The target is the UPF0145 protein CL443_05510 from Actinomycetota, or possibly one domain of it: MELFTIDNISGTPIGLVTGSTIKTKDIVKDIGAGLKGLVGGKLGSYEKLMEEARSEAIEKMISQAEAVGANAIVGVRFESTEVAAGAAEILAYGTAVKR

The starting binder is an antibody Fv: VH: QVQLQQSGAELVKPGASVKLSCKASGYTFTDYTMYWVKQRPGQGLEWIGEIIPKHSLANFNEKFKSKATLTVDKSSSTAYMQLSSLTSEDSAVYYCTRRGPSDYWGQGTLVTVSA VL: DIQMTQSPASLSVSVGETVTITCRASENIGIFLAWYQQKQGKSPQLLVYAASYLEDGVPSRFSGSGSGTQYSLKINSLQSEDFGSYYCQHRNVGTNTFGGGTKLEIK

Folding the sequences together gives this model.
């Protein structure tokens, strides 16, 4: 699956695809506690959490693109939103294309 | 090029468990969702569950949530499905399939549950 | 869970005829619909993805249409190799639900 932030490439536009992951403070607390036993910075634990959240959202978006027969996604964007106190959503979205 | 090679036929007794394998080749195993399908003799297709291998994220048809377990071995590019507490209703051909821009299906594995 | 209701359950038709198979979803599924052909003793094969796009190598006599909750597969000028079973499928992240199937028999 090829991912692009540009809005257009040659191919057949199929439709919108999305992927999201919700992170809660309990998950953030558990990751922080697990990382305290490792040699590493406190800053590194947050970077790893956010990287994993984005990767999860991307893979769900890619899986949806697969479901509609796409091999590329254009206009890829990310949004982060607080959905409740102590809970955030990472959303990935774009337009699925068959090249 | 792309191939999904499934394990051989199984003859098992009621109450036992069986673990079916699906070995992928010709593509990057972790890049594609895989799902499993049941087909009883003379019956239609019934999806069991799917797995996103990169994150080991599995989702199931509610009917199979307590029956099936999905795992992957990334190093051997192999997906596994374990069926537990087998009954005669579990006698079927089971397919693995890779979802993507082009679909690929395994050849199927026959499971026979007989006393 | 989304239910897929497919009709008819079977058809007996002659070569050269046009057939239409229908599928209803229990809720709006948009473009997240596929069609499969399964020949006797073989694995299923994808015909149509995203409701209306033909898989590579599928003859142009096949076409998919529909949106929302109502979908159709049409086979124009049926050929002898077209006999077998046909399935609609709602496929999306976390779901891969098939319809009950249509057995197409050639007279």
């Amino acid at each position: 699956m090829e991912l692009f932030t540009i809005d257009n490439i040659s191919g057949t536009p199929i439709g919108l695809v999305t992927g999201s992951t919700i992170k809660t403070k309990d998950i953030v607390k558990d990751i922080g506690a697990g990382l305290k036993g490792l040699v590493g910075g406190k800053l590194g634990s947050y970077e790893k959490l956010m990287e994993e959240a984005r990767s999860e959202a991307i893979e769900k978006m890619i899986s949806q693109a697969e479901a509609v027969g796409a091999n590329a996604i254009v206009g890829v964007r990310f949004e982060s939103t607080e959905v409740a106190a102590g809970a955030a959503e990472i959303l990935a979205y774009g337009t699925a294309v068959k090249r | 090029q792309v191939q999904l090679q499934q394990s051989g036929a199984e003859l098992v007794k009621p109450g036992a468990s069986v673990k079916l394998s699906c070995k992928a080749s010709g593509y990057t195993f972790t890049d594609y969702t895989m799902y499993w399908v049941k087909q009883r003799p003379g019956q239609g297709l019934e999806w069991i569950g799917e797995i996103i291998p990169k994150h080991s994220l599995a989702n199931f048809n509610e009917k199979f949530k307590s029956k099936a377990t999905l795992t992957v071995d990334k190093s051997s590019s192999t997906a596994y499905m374990q069926l537990s507490s087998l009954t005669s209703e579990d006698s079927a051909v089971y397919y693995c399939t890779r979802r993507g821009p082009s679909d690929y299906w395994g050849q199927g594995t026959l499971v026979t549950v007989s006393a | 869970d989304i239910q897929m209701t497919q009709s008819p359950a079977s058809l007996s038709v002659s070569v050269g005829e046009t057939v239409t198979i229908t599928c209803r979803a229990s809720e709006n599924i948009g473009i997240f619909l596929a069609w499969y052909q399964q020949k006797q003793g073989k694995s299923p094969q994808l015909l149509v993805y995203a409701a209306s796009y033909l898989e590579d190598g599928v003859p142009s006599r096949f076409s998919g249409s529909g949106s929302g909750t109502q979908y159709s597969l049409k086979i124009n000028s049926l050929q002898s190799e077209d006999f077998g079973s046909y399935y609609c499928q709602h496929r999306n992240v976390g779901t891969n639900t098939f319809g009950g199937g249509t057995k197409l028999e050639i007279k």

The site centers on a helical stretch of the target, running from S55 through the acidic E56 and E59 to S63, Q64, E66, A67 and V68. Beside it lie loop residues G69 and A70 and strand residues T12 to L16, N71 and K98. Binder residues are marked VH or VL, and numbering is sequential along each chain, with no antibody scheme. All structures and effects on binding described here are computed, not measured.

The first round changes R to G at VH position 99, in CDR-H3, and the variant ranks far lower than the start. The arginine hydrogen-bonds to target S63 and rests against A67; with glycine, the model finds no reliable placement for the antibody. Losing the side chain probably removes an anchor on the helix, and glycine may also loosen the loop. The starting design stays.

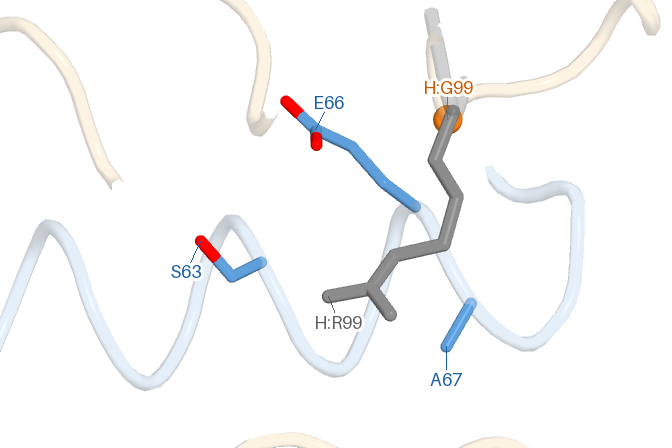
R to G at VH position 99, with the old side chain in gray, the new residue in orange and target S63, E66 and A67 in blue. Throughout, dashed lines are the polar contacts of just the one model drawn; the text goes by what most predictions agree on, which may be fewer bonds.

Round two pairs G to R at VH position 100 with F to E at VL position 32, and the calculation strongly disfavors it. The glycine only grazes target E66 and G69, while the phenylalanine lies against Q64 and V68. The variant has no dependable bound structure. Arginine may lack room, or glutamate may be a poor neighbor for valine, but the effects cannot be separated. Neither is kept.

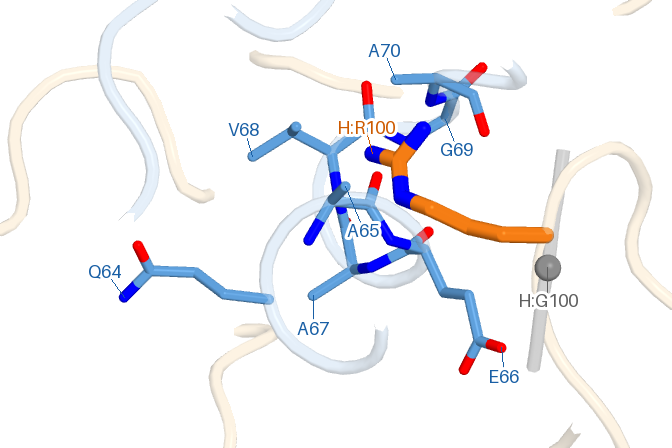
G to R at VH position 100, overlaid on the earlier design's pose beside target Q64 through A70.

Round three changes I to W at VL position 31 and F to D at VL position 32. By the model, this design is far less likely to bind, and it is dropped. The original CDR-L1 pair covers target I14, Q64 and V68, whereas the new pair cannot be placed with confidence. An acid again replaces the ring next to V68, a plausible cause, though the bulk of tryptophan could also matter.

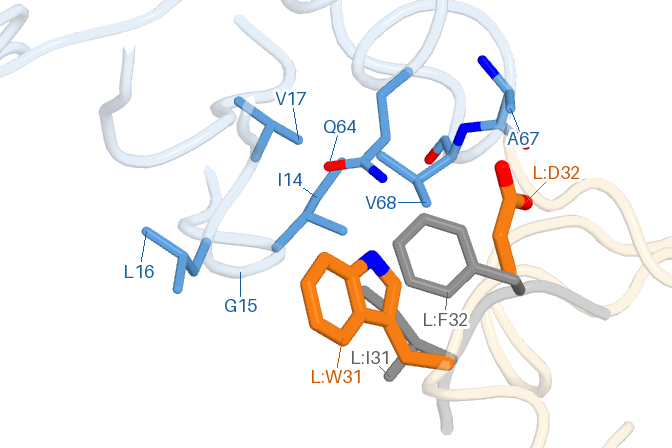
I to W at VL position 31 and F to D at 32, overlaid on the earlier design's pose near target I14, Q64 and V68.

In round four, L to W at VH position 57 ranks higher. This CDR-H2 leucine scarcely reaches target K60, but tryptophan lies against E56 and E59. Glutamate has a hydrocarbon stem beneath its charge, and the broad ring probably helps by covering it. VH R99 also gains a salt bridge to target E66. This becomes the best design so far.

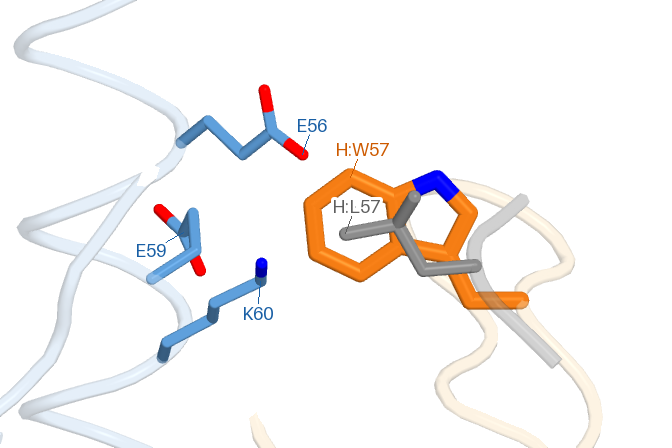
L to W at VH position 57, with target E56, E59 and K60.

Round five, R to Y at VH position 99 with V to I at VL position 93, is predicted to weaken binding greatly. The arginine engages target S63, E66 and A67, and the CDR-L3 valine touches S63 and Q64. No trustworthy complex emerges for the variant. Tyrosine cannot replace the salt bridge, and isoleucine may crowd the helix. Both are discarded.

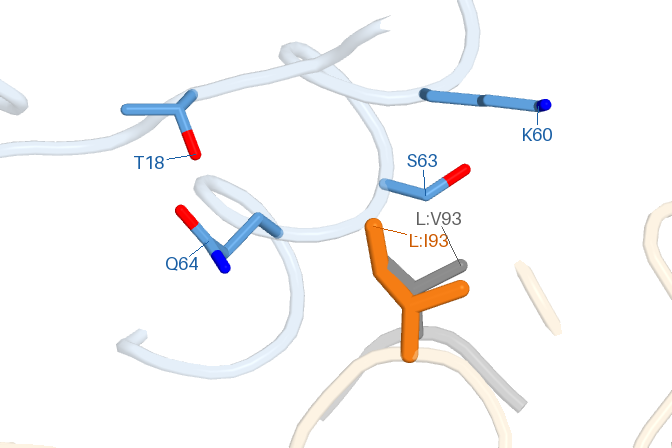
V to I at VL position 93, with target K60, S63 and Q64.

Round six makes R to L at VH position 99 and R to F at VL position 91, and ranks far below the best design so far. Both arginines rest on target A67, and VL R91 also hydrogen-bonds to its backbone. The new contacts are uncertain, but neither replacement side chain can donate a hydrogen bond, which may explain the loss. The arginines stay.

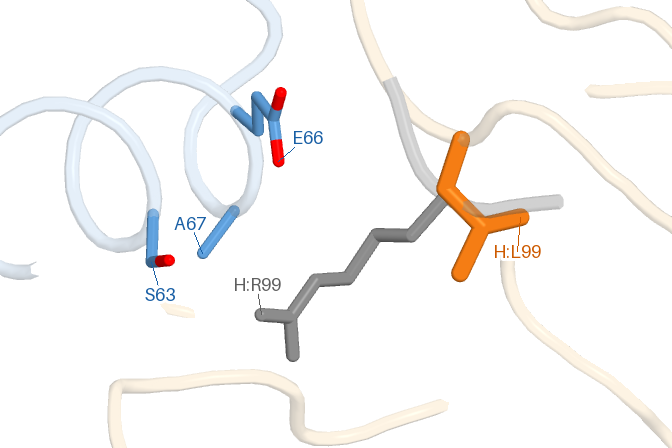
R to L at VH position 99, with target S63, E66 and A67.

Round seven combines Y to H at VH position 32 with I to F at VL position 31, and the calculation favors it. The CDR-H1 histidine, like the tyrosine, only brushes target E66. The phenylalanine keeps the isoleucine's contacts with target I14 and V68 and extends to G15, where the absence of a side chain could suit a flat ring. That is the visible difference, although either change may contribute. Both are carried forward.

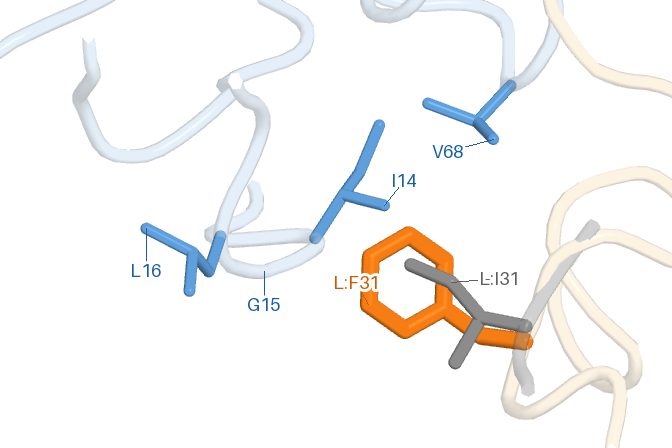
I to F at VL position 31, with target I14, G15, L16 and V68.

Round eight, T to H at VH position 33 with F to A at VL position 31, leaves the ranking about level. Histidine keeps the threonine's backbone hydrogen bond to target E66, bonds to E59 and fits against I62 and S63. VH D31, Y35 and I52 gain contacts with target M1, E66 and E59, respectively. However, alanine gives up target I14 and G15 and hardly reaches V68, and VH K54 and R99 lose their salt bridges. Gains and losses may cancel, and neither change is adopted.

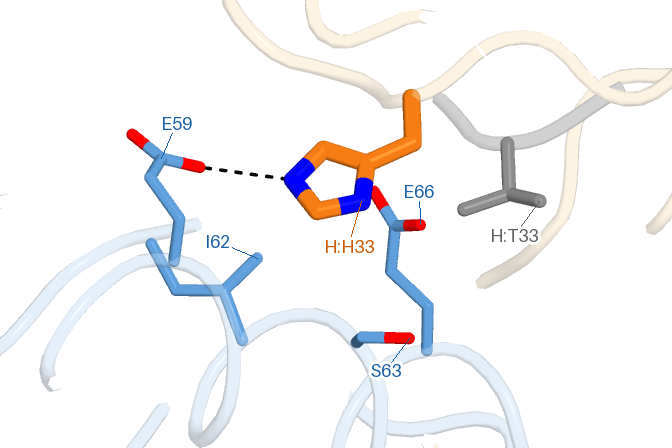
T to H at VH position 33, with target E59, I62, S63 and E66.

Round nine tries R to F at VH position 99 and R to W at VL position 91, a pair strongly disfavored by the calculation. The arginines' bonds to target S63, E66 and the A67 backbone give way to an interface the model cannot settle. Aromatic bulk appears to be no substitute for their charge and hydrogen bonding, and the pair is rejected.

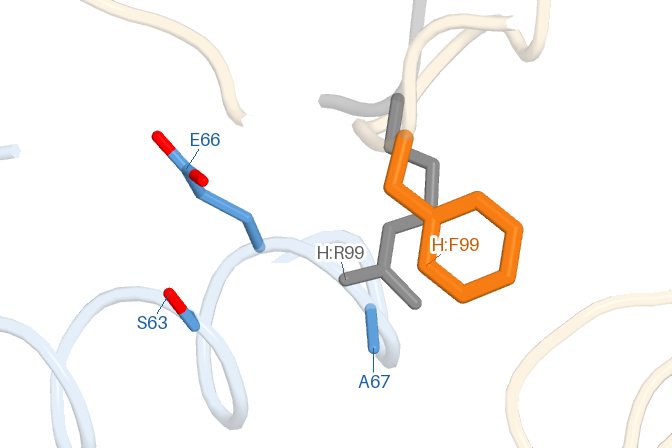
R to F at VH position 99, with target S63, E66 and A67.

In round ten, T to I at VH position 33 with N to Y at VL position 92 ranks lower. The threonine's hydrogen bonds to target E66 and the asparagine's to Q64 are replaced by simple packing, isoleucine on S63 and tyrosine on Q64. VL V93 gains a backbone hydrogen bond to Q64, but VL F32 leaves that residue, VH R99 loses its salt bridge and VL R91 its bond to A67. Trading polar bonds for bulk seems costly here, and both changes are dropped.

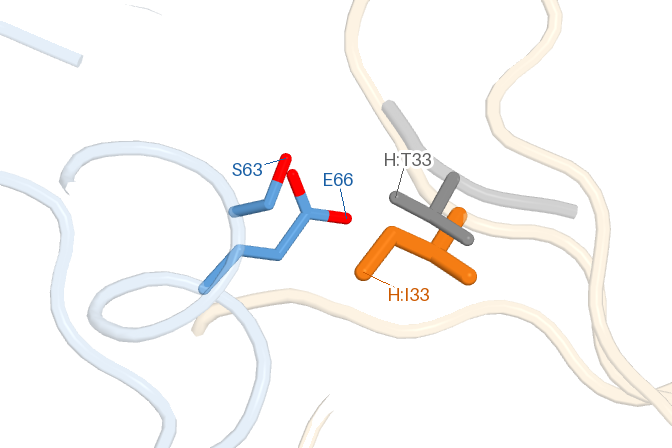
T to I at VH position 33, with target S63 and E66.

Round eleven changes I to R at VH position 52 and Y to V at VL position 49, and is predicted to strengthen binding. Where isoleucine merely skims target S63, arginine lies against it and forms salt bridges with E59 and E66, about two helical turns apart. At the VL framework position, contact shifts from target K98 to V68 and G69. VH T33 loses its hydrogen bonds to E66, while VH H32 now bonds there. A long cation plausibly suits this acidic face, and both changes enter the best design so far.

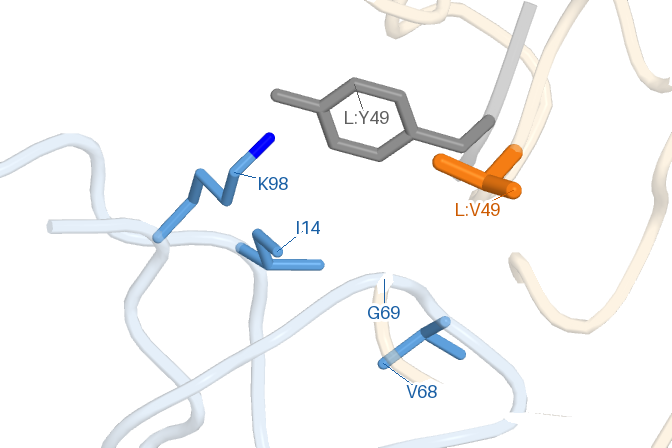
Y to V at VL position 49, with target I14, V68, G69 and K98.

Round twelve, K to L at VH position 54, ranks about the same. The lysine's salt bridge to target E59 becomes a glancing contact. That bridge seems dispensable, perhaps because VH R52 also pairs with E59. The lysine is retained.

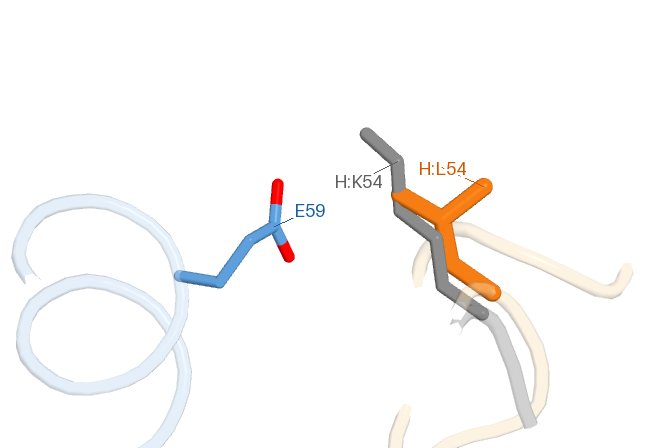
K to L at VH position 54, with target E59.

Round thirteen makes the reversal V to Y at VL position 49, which the calculation neither favors nor disfavors. Valine touches target V68 and G69, tyrosine only G69, and VH H32 gains packing against E66. Since undoing this change makes little difference, the gain in round eleven most likely belongs to VH R52. Valine stays.

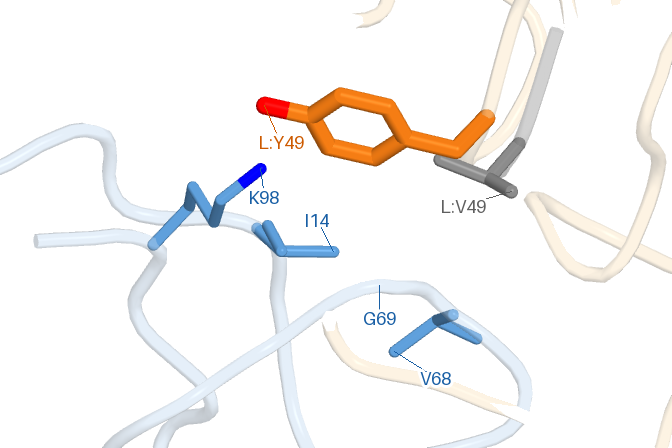
V to Y at VL position 49, with target I14, V68, G69 and K98.

Round fourteen joins G to D at VH position 100 with V to T at VL position 93, giving a design that the model finds less likely to bind. Threonine exchanges the valine's contact with target Q64 for hydrogen bonds to S63 and the K60 backbone, and VL E55 gains a salt bridge to target K98. Aspartate, though, presses a negative charge against target E66, which loses its bonds to VH H32 and R52; VH T33 also loses its bond to S63. Repulsion is the likely cost, though it is not tested alone. Neither change is kept.

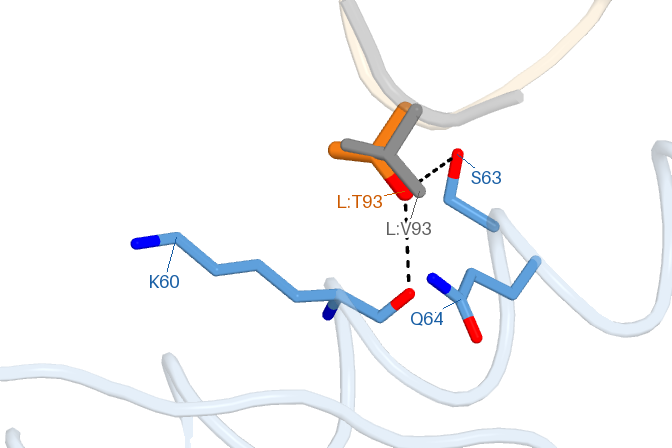
V to T at VL position 93, with target K60, S63 and Q64.

In round fifteen, T to H at VH position 33 with P to R at VH position 101 leaves predicted binding essentially unchanged. The hydrogen bond from position 33 moves from target S63 to E66. Proline sits against target A70 and N71, whereas arginine contacts N71 and bonds to the backbone of the target's own R99, but comes close to the positive K98. VL E55 gains a salt bridge as VH K54 loses its own. These exchanges appear to balance, and the pair is set aside.

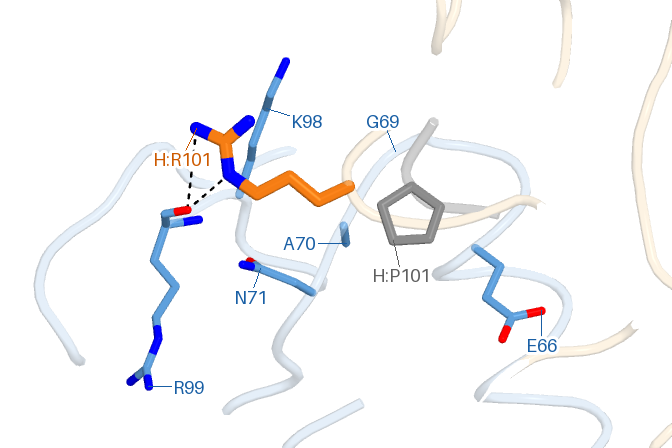
P to R at VH position 101, with target A70, N71, K98 and R99.

Round sixteen changes R to E at VL position 91 and N to H at VL position 92, and ranks far lower. The original residues hydrogen-bond to the target's A67 backbone and Q64, respectively; the variant yields no convincing bound arrangement. Glutamate cannot donate arginine's hydrogen bond and brings negative charge toward an acidic helix, although histidine may share the blame. Both are discarded.

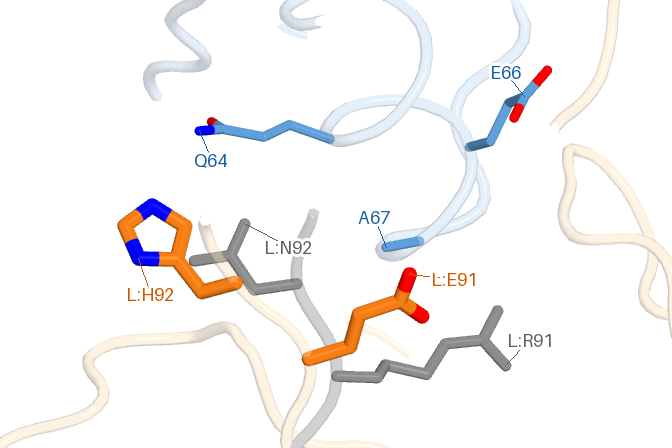
R to E at VL position 91 and N to H at 92, with target Q64, E66 and A67.

Round seventeen, M to I at VH position 34 with H to Y at VH position 55, is more likely to bind, by the model. Position 34 makes no lasting contact with the target in either form. At position 55, histidine rests on target E59, while the longer tyrosine covers E56 as well. Wider aromatic coverage may help, as with VH W57, but an indirect effect of isoleucine cannot be excluded. Both are carried forward.

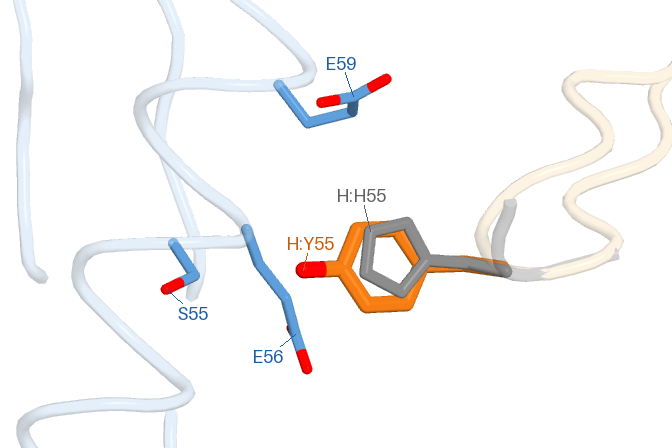
H to Y at VH position 55, with target S55, E56 and E59.

Round eighteen makes P to G at VH position 101 and Y to H at VL position 53, and ranks roughly level with the best design so far. Glycine largely withdraws from the proline's partners, target G69 and A70. The CDR-L2 histidine keeps target I14 but loses T12 and the hydrogen bond to the P13 backbone, while VH R52 gains packing on E59. The lost contacts may be minor or may be offset. Neither change is adopted.

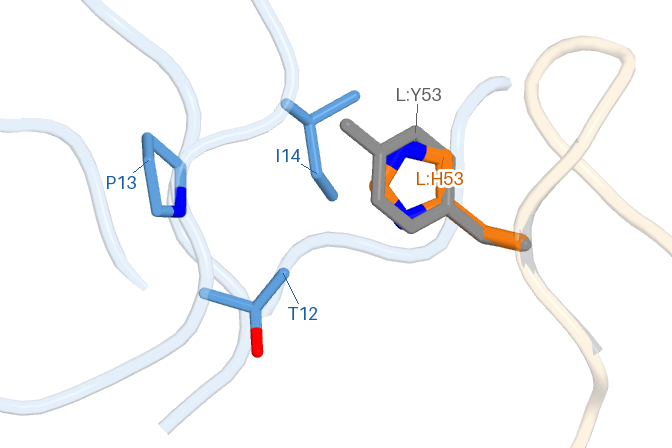
Y to H at VL position 53, with target T12, P13 and I14.

The best design overall comes from round seventeen. It carries VH H32, I34, R52, Y55 and W57 with VL F31 and V49, ranks far higher than the start and has a confidently predicted interface.

Its sequence is: VH: QVQLQQSGAELVKPGASVKLSCKASGYTFTDHTIYWVKQRPGQGLEWIGEIRPKYSWANFNEKFKSKATLTVDKSSSTAYMQLSSLTSEDSAVYYCTRRGPSDYWGQGTLVTVSA VL: DIQMTQSPASLSVSVGETVTITCRASENIGFFLAWYQQKQGKSPQLLVVAASYLEDGVPSRFSGSGSGTQYSLKINSLQSEDFGSYYCQHRNVGTNTFGGGTKLEIK

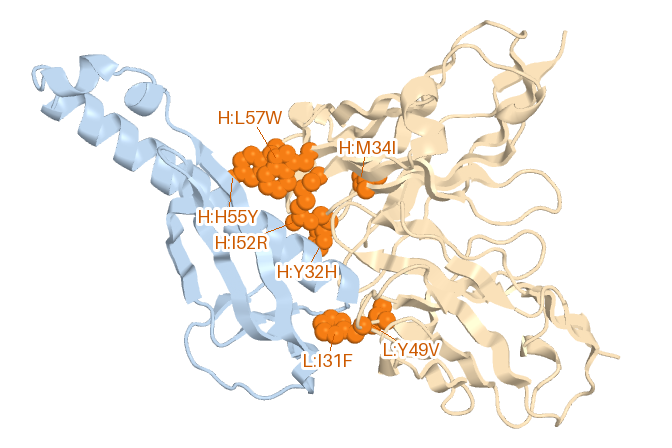
The whole final complex, with the target in pale blue, the binder in pale orange and side chains that differ from the start as orange spheres.

Against this target, the predictions favor positive charge and hydrogen-bond donors along the helix. VH R52 spans target E59 and E66, VH R99 holds S63 and A67, and VL R91 bonds to the A67 backbone. Every replacement of the latter two ranks far lower, although only VH R99 is changed alone. Polar VH H32, VH T33 and VL N92 complete the network at target E66, S63 and Q64.

On either side, the predictions favor aromatic rings: VH Y55 and W57 over target E56 and E59, and VL F31 and F32 around G15, Q64 and V68. VH 54 and VL 49 tolerate the substitutions tried, and VH 101 and VL 53 appear tolerant within paired changes. The calculation argues against exchanging the central polar residues for hydrophobic bulk and, on the evidence of paired changes, against acids at VL 32 or VL 91 and charged side chains in place of VH G100, next to target E66.